Side-chain swaps in a minibinder against ribosomal protein bL9

The binder covered a surface of large ribosomal subunit protein bL9, from an Omnitrophica bacterium, comprising an exposed strand edge, the helix beside it, a hydrophobic patch around a tryptophan, and an acidic loop.

Target sequence: MKVVLKEDIKKLGKIGEVVEVSAGYARNFLVAQGKALEANSHNLRLFADYKRLQLKKQEKEKQVALELAKKIEHISCTIVMQAHDEQLYGAVTNAHIAEALQQEGITIDKKDVLLDEPIKVLGVYQVMVNLHPEVKQQVKVWVVKK

Starting binder, 68 residues: GKPEIFANGKPPPKYRKELIALFKEKIRRARRKLRRLGRSRNRRERRRTRRKYRRYKRQLKAIKASEQ

In silico complex, binder last:
Amino acid sequence: MKVVLKEDIKKLGKIGEVVEVSAGYARNFLVAQGKALEANSHNLRLFADYKRLQLKKQEKEKQVALELAKKIEHISCTIVMQAHDEQLYGAVTNAHIAEALQQEGITIDKKDVLLDEPIKVLGVYQVMVNLHPEVKQQVKVWVVKK
Amino acid sequence: GKPEIFANGKPPPKYRKELIALFKEKIRRARRKLRRLGRSRNRRERRRTRRKYRRYKRQLKAIKASEQ
Repeated sequence: MKVVLKEDIKKLGKIGEVVEVSAGYARNFLVAQGKALEANSHNLRLFADYKRLQLKKQEKEKQVALELAKKIEHISCTIVMQAHDEQLYGAVTNAHIAEALQQEGITIDKKDVLLDEPIKVLGVYQVMVNLHPEVKQQVKVWVVKK
Repeated sequence: GKPEIFANGKPPPKYRKELIALFKEKIRRARRKLRRLGRSRNRRERRRTRRKYRRYKRQLKAIKASEQ
């Protein structure tokens, strides 16, 4: 009996693969638990339509992220901190940069602001932000003395 | 202390000028210190000072480039 997998199944196949299994295993386990569909023309068409919709959704999400990246490309963030000479008394964190982006109307989780270590020195920095698995953008950050 | 976040993008022009002047002075002092340390046996301090010098030069270049 041929089935199309609705999810990745260890030692059997990946989502969307058509595999041949015993009829008992197919009906009593895979289909009964919603892990696969019988690979008839109706169900293959339904799965193809589902995959098509998923691809459209993923592409839409990517396009929204690309538009946001264009906006971020043209902005700067200024963070004012107390310092002695060039050395901050504190540090600029990814949370501070996320907050600065929020004030520019850009909502990003602080963990998507990719800062290897807190900024401890005055200056200008290009900081990478993750907008989508396939979309990353740098934002210019000014760290200036109060 | 806590950072003060200033919306509206770029810092006022005086902050840029102050950063340039600050980094120029730090570079000058670091270069002078490296001359004093020359072939000194104080490798830790020489290495530390050379790292600072390189960092200051990178920042000054970046600050000047952001004028555009």

The binder's N-terminal loop ran along target strand residues T78 to M81. Its two helices met the target's patch at L122, W142 and V144 and its acidic loop at D85 and E86. All structures and binding effects were computed, and none was checked by experiment. Each design carried swaps in the binder and was compared with the baseline, the best design up to that point.

P3M+E4T left predicted binding about the same. M3 added target I79 to the proline's contacts with M81 and H96, while T4 kept the backbone hydrogen bond to target V80 but lost the packing against it. Neither swap was retained.

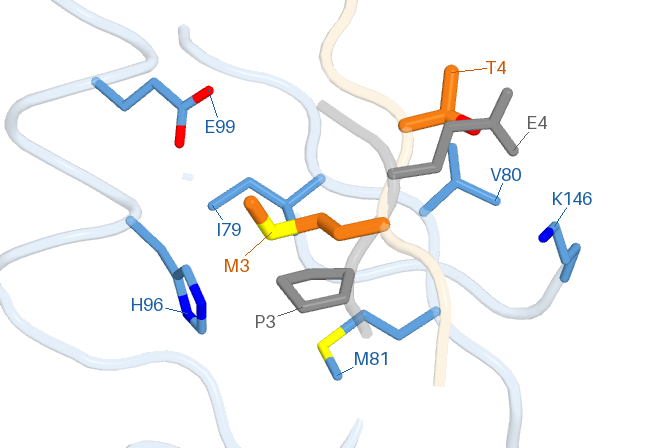
P3M+E4T near target V80, M81 and H96, with old side chains gray, new ones orange and target residues blue. In every panel, a dashed line is a polar contact in that particular model; the discussion ignores those that don't recur across predictions.

P3S+L19N was predicted to bind worse. S3 lost target H96, and N19 left target L122 and W142, hydrogen-bonding instead to the K145 backbone. A polar amide probably covered the hydrophobic patch poorly, although either swap could have contributed.

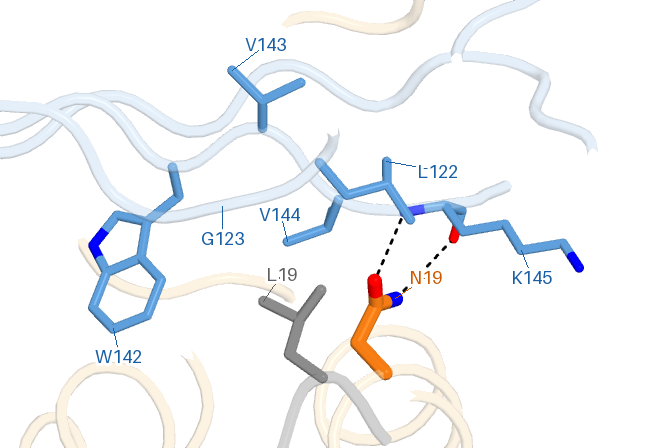
L19N among target L122, W142, V144 and K145.

K10Q+F23V was far less likely to bind, by the model. K10 had only grazed target S76 and T78, whereas F23 had rested on target L122. Losing the ring was a plausible cause, but the variant could not be placed reliably, so its contacts were unknown.

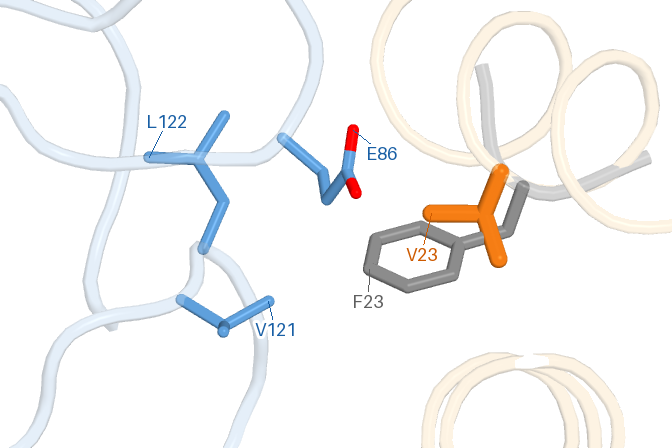
F23V, overlaid on the baseline's pose, near target E86 and L122.

K26L was predicted to bind better and became the baseline. The lysine had formed salt bridges with target D85 and E86. Leucine instead lay against E86, and binder R29 took up a salt bridge with D85. The swap may thus have added packing while a neighbor supplied the charge pairing.

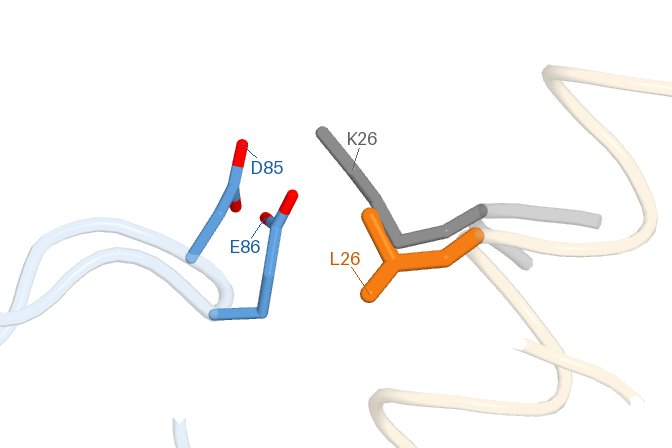
K26L beside target D85 and E86.

A7Q+L19N lowered the modeled likelihood of binding. Q7 made fuller contact with target Q103, but N19 again abandoned target L122 and W142 for K145, and binder R16 again came off W142. The recurrence cast suspicion on L19N without isolating it.

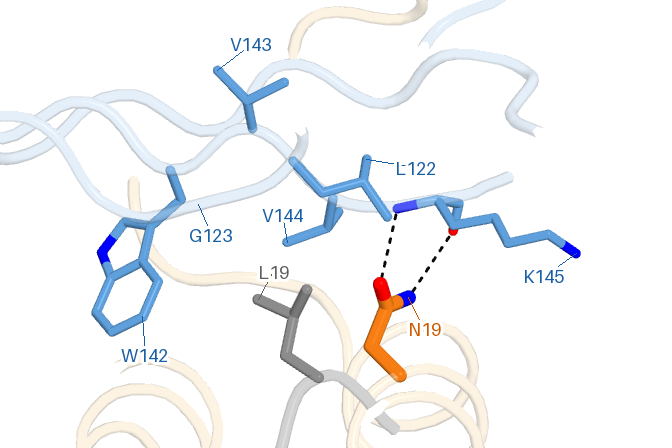
L19N with target L122, W142 and K145.

G1S made no appreciable difference to predicted binding. Neither residue, at the tip of the binder's chain, held a lasting contact with the target.

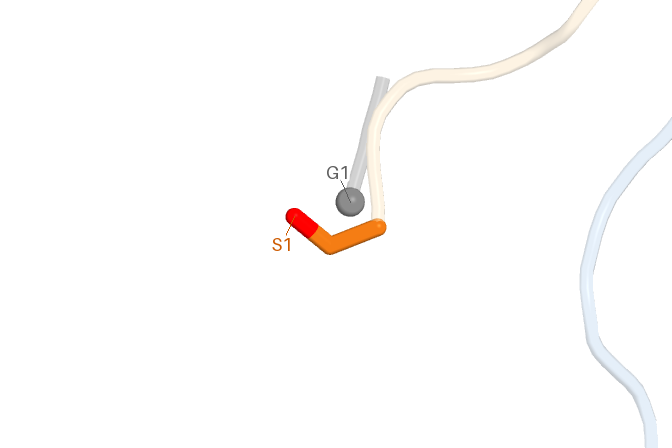
G1S, with no target residue near enough to draw.

Y56R+Q59M was more likely to bind, by the model, and both swaps joined K26L in the baseline. R56 replaced the tyrosine's hydrogen bond and packing at target E86 with a salt bridge. M59 gave up a hydrogen bond to the target's V124 backbone, kept G123 and added packing against Y125. A positive charge by the acidic loop and a flexible nonpolar chain by an aromatic ring both seemed apt, but their contributions were not separated.

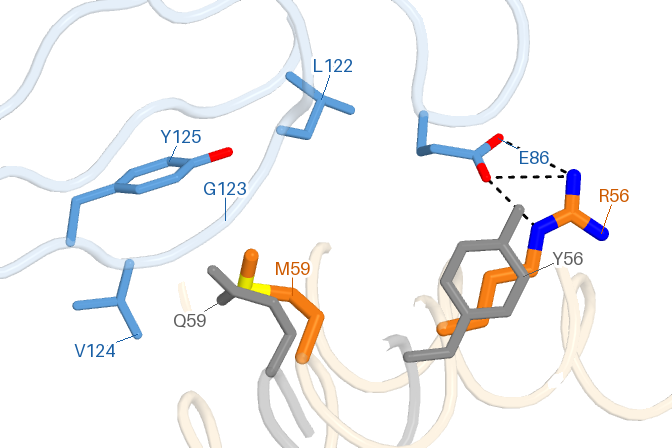
Y56R+Q59M near target E86, G123, V124 and Y125.

With A7W+L19V, predicted binding was far worse. Alanine had touched target A100 and E104, and tryptophan also reached I75, S76, C77 and L101. V19, however, kept only target V144, losing L122, G123 and W142. Crowding at position 7 or poorer coverage of the patch may have outweighed the added contacts.

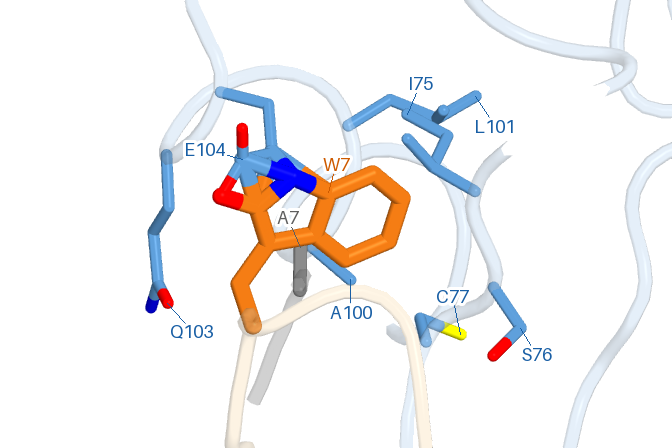
A7W among target I75, C77, A100 and E104.

A7S+F23H was predicted to bind worse. S7 lost target A100 and only brushed E104, while H23 kept little of the phenylalanine's contact with target E86 and L122. Both replacements were more polar, which may have loosened the packing.

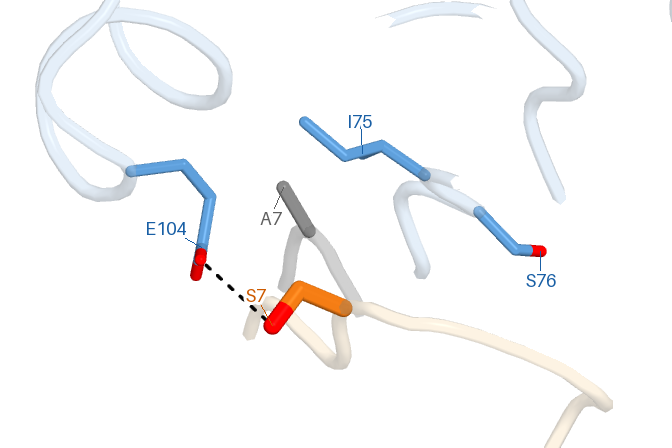
A7S near target S76 and E104, with the old binder overlaid on the new pose.

E4N+I63F was much less likely to bind, by the model. N4 kept the backbone bond to target V80 but lost contact with K146, and F63 shifted from target W142 to G123 and V124. Removing a negative charge near a lysine, uncovering part of the tryptophan, or both could have been responsible.

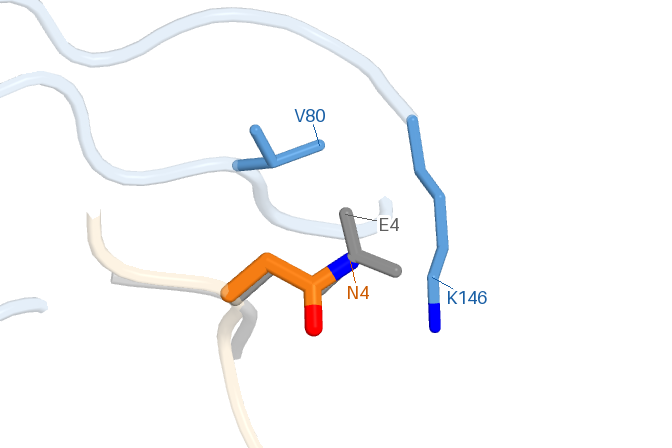
E4N beside target V80 and K146.

P3D+F6G was about as likely to bind as the baseline, by the model. D3 let go of target M81 and H96, G6 scarcely met T78, and the backbone bonds from binder positions 4 and 6 to the strand disappeared. The contacts did not explain why these losses were tolerated.

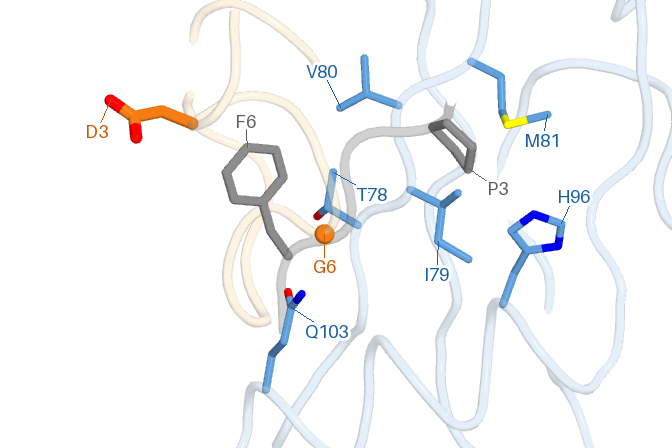
P3D+F6G along target T78, V80, M81 and H96.

G1S, tried on the newer baseline, again left the prediction essentially unchanged. Glycine and serine alike only skimmed target Q82.

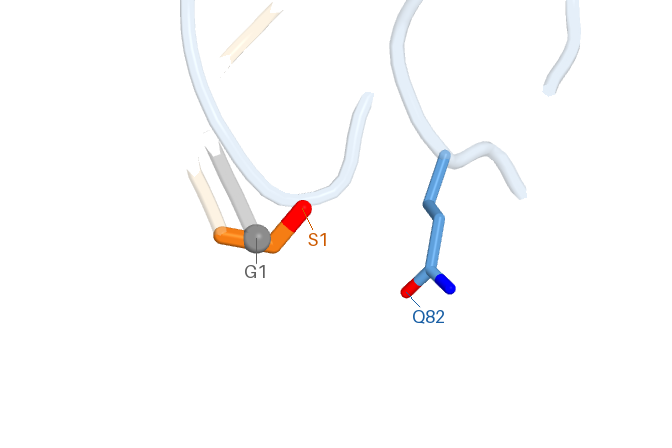
G1S next to target Q82.

K2L was predicted to bind about equally well. The lysine's marginal contact with target K146 vanished and leucine found no regular partner, suggesting that this position contributed little.

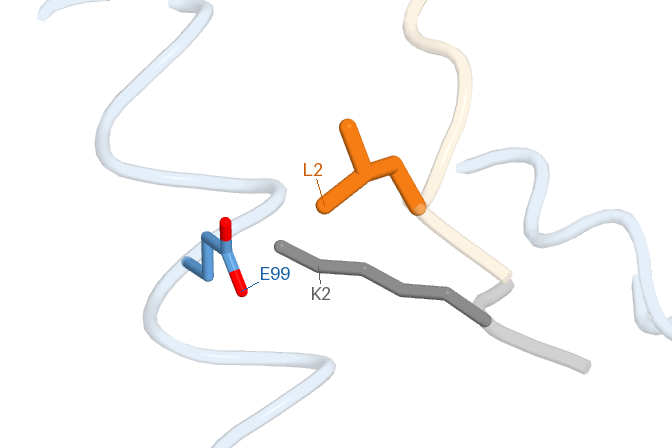
K2L and target E99, with the old binder superimposed on the new pose.

F6L+A7P improved predicted binding, and both swaps entered the baseline. L6 preserved the backbone bond to target T78 and the packing against T78 and V80, while P7 touched the target helix more lightly than alanine had. Binder G9 gained backbone hydrogen bonds with T78, although L19 lost target V144. The loop may have settled more favorably along the strand, an effect that could not be assigned to either swap.

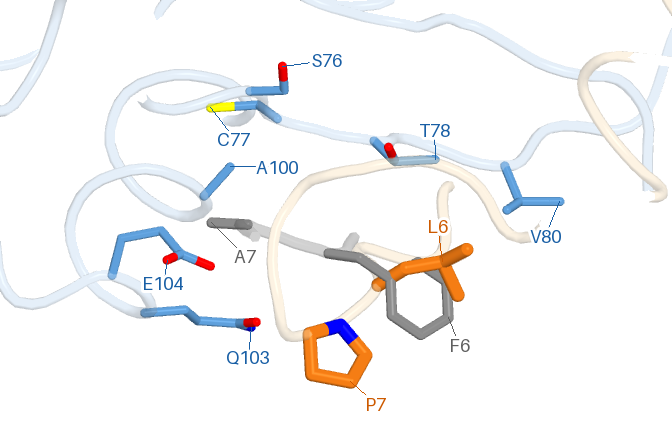
F6L+A7P near target T78, V80, Q103 and E104.

F23Y+S66A brought no clear change in predicted binding. Y23 kept the ring's contacts with target E86 and L122 and added a hydrogen bond to the L122 backbone. A66 stayed on target K140 and W142, adding contact with V124 and a backbone bond to K140. Tyrosine appeared to be an acceptable substitute, but the extra bonds gave no evident benefit.

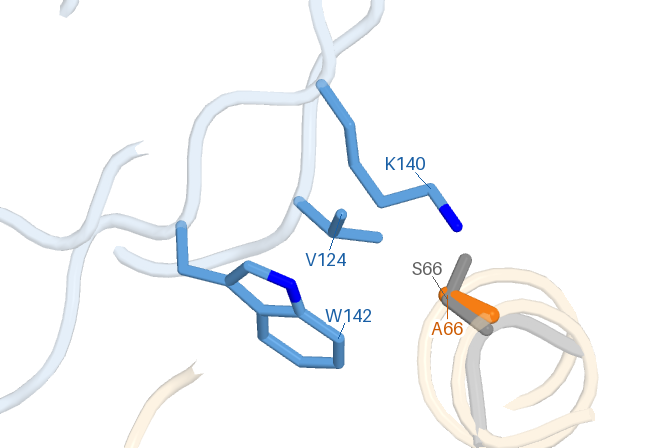
S66A near target V124, K140 and W142.

P7A+S66A was also level with the baseline in the model. A66 made the same new contacts, and A7, like proline, only brushed target Q103 and E104. Proline therefore seemed dispensable, unless S66A had masked its loss.

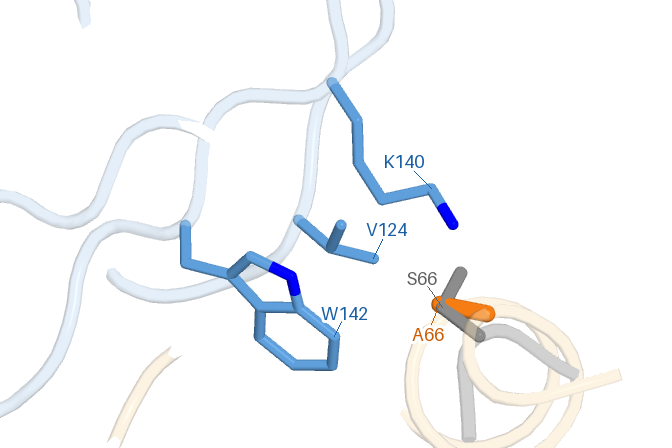
S66A with target V124, K140 and W142.

R16A was predicted to bind much as the baseline did. Alanine still lay against target W142, implying that this contact needed neither the length nor the charge of arginine.

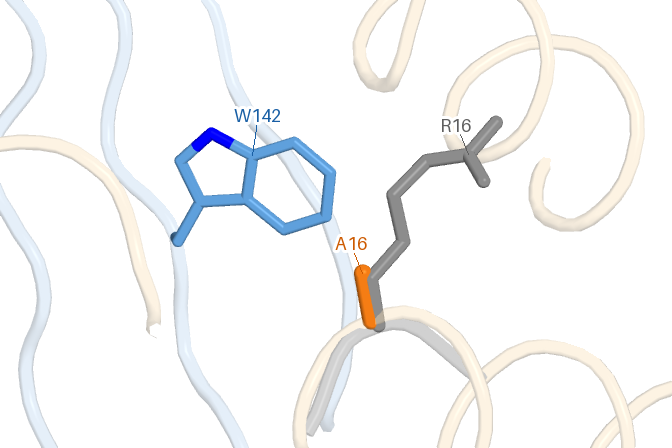
R16A beside target W142.

F23I+L26I was predicted to bind far worse. I23 lost both target E86 and L122, and I26 kept E86 but lost D85. A new salt bridge from binder K52 to E86 did not compensate. Isoleucine branches close to the backbone and may have lacked the reach or shape needed at either helical position.

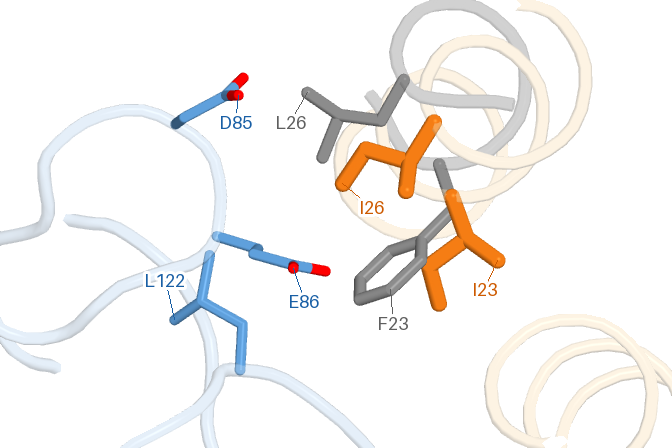
F23I+L26I near target D85, E86 and L122.

K2L, repeated on this baseline, was again neutral for predicted binding. Lysine had grazed target V80, and leucine made only glancing contact with V80 and K146.

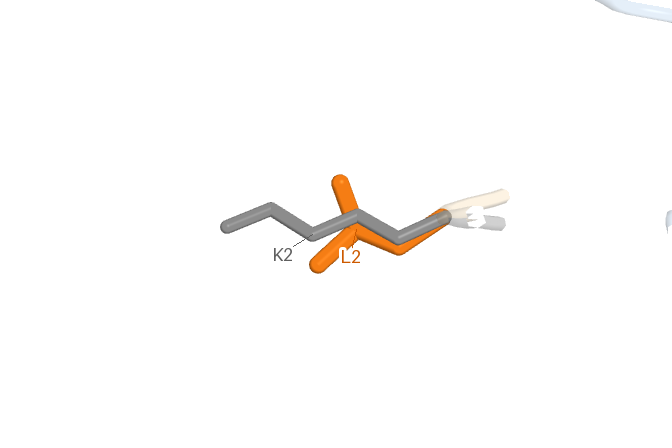
K2L, with no target residue within drawing range.

The best design overall carried F6L+A7P+K26L+Y56R+Q59M. It was predicted to bind far better than the starting binder, and its interface was modeled with confidence.

Final binder: GKPEILPNGKPPPKYRKELIALFKELIRRARRKLRRLGRSRNRRERRRTRRKYRRRKRMLKAIKASEQ

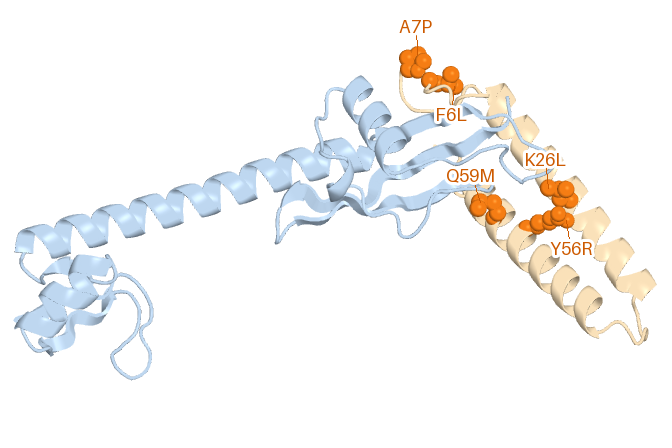
The final complex, with the target pale blue, the binder pale orange and the swapped side chains as orange spheres.

Taken together, the predictions favored nonpolar cover for the target's hydrophobic patch: binder leucine 19 on L122 and W142, phenylalanine or tyrosine 23 on L122, methionine 59 on Y125, and isoleucine 63 on W142. At the target's acidic loop, they favored leucine at binder position 26, with arginines at 29 and 56 pairing with D85 and E86. Along the target strand, the preferred design had leucine at 6, a compact residue at 7, and backbone bonds from positions 4, 6 and 9, although some of that pairing could be lost without evident cost. Binder positions 1, 2 and 16 tolerated the swaps tried.

The predictions disfavored designs with asparagine or valine at binder position 19; valine, isoleucine or histidine at 23; tryptophan at 7; isoleucine at 26; or phenylalanine at 63. Each came with a second swap, so the individual blame remained uncertain. Across these designs, new contacts elsewhere did not rescue predicted binding when packing on target L122 or W142 was lost.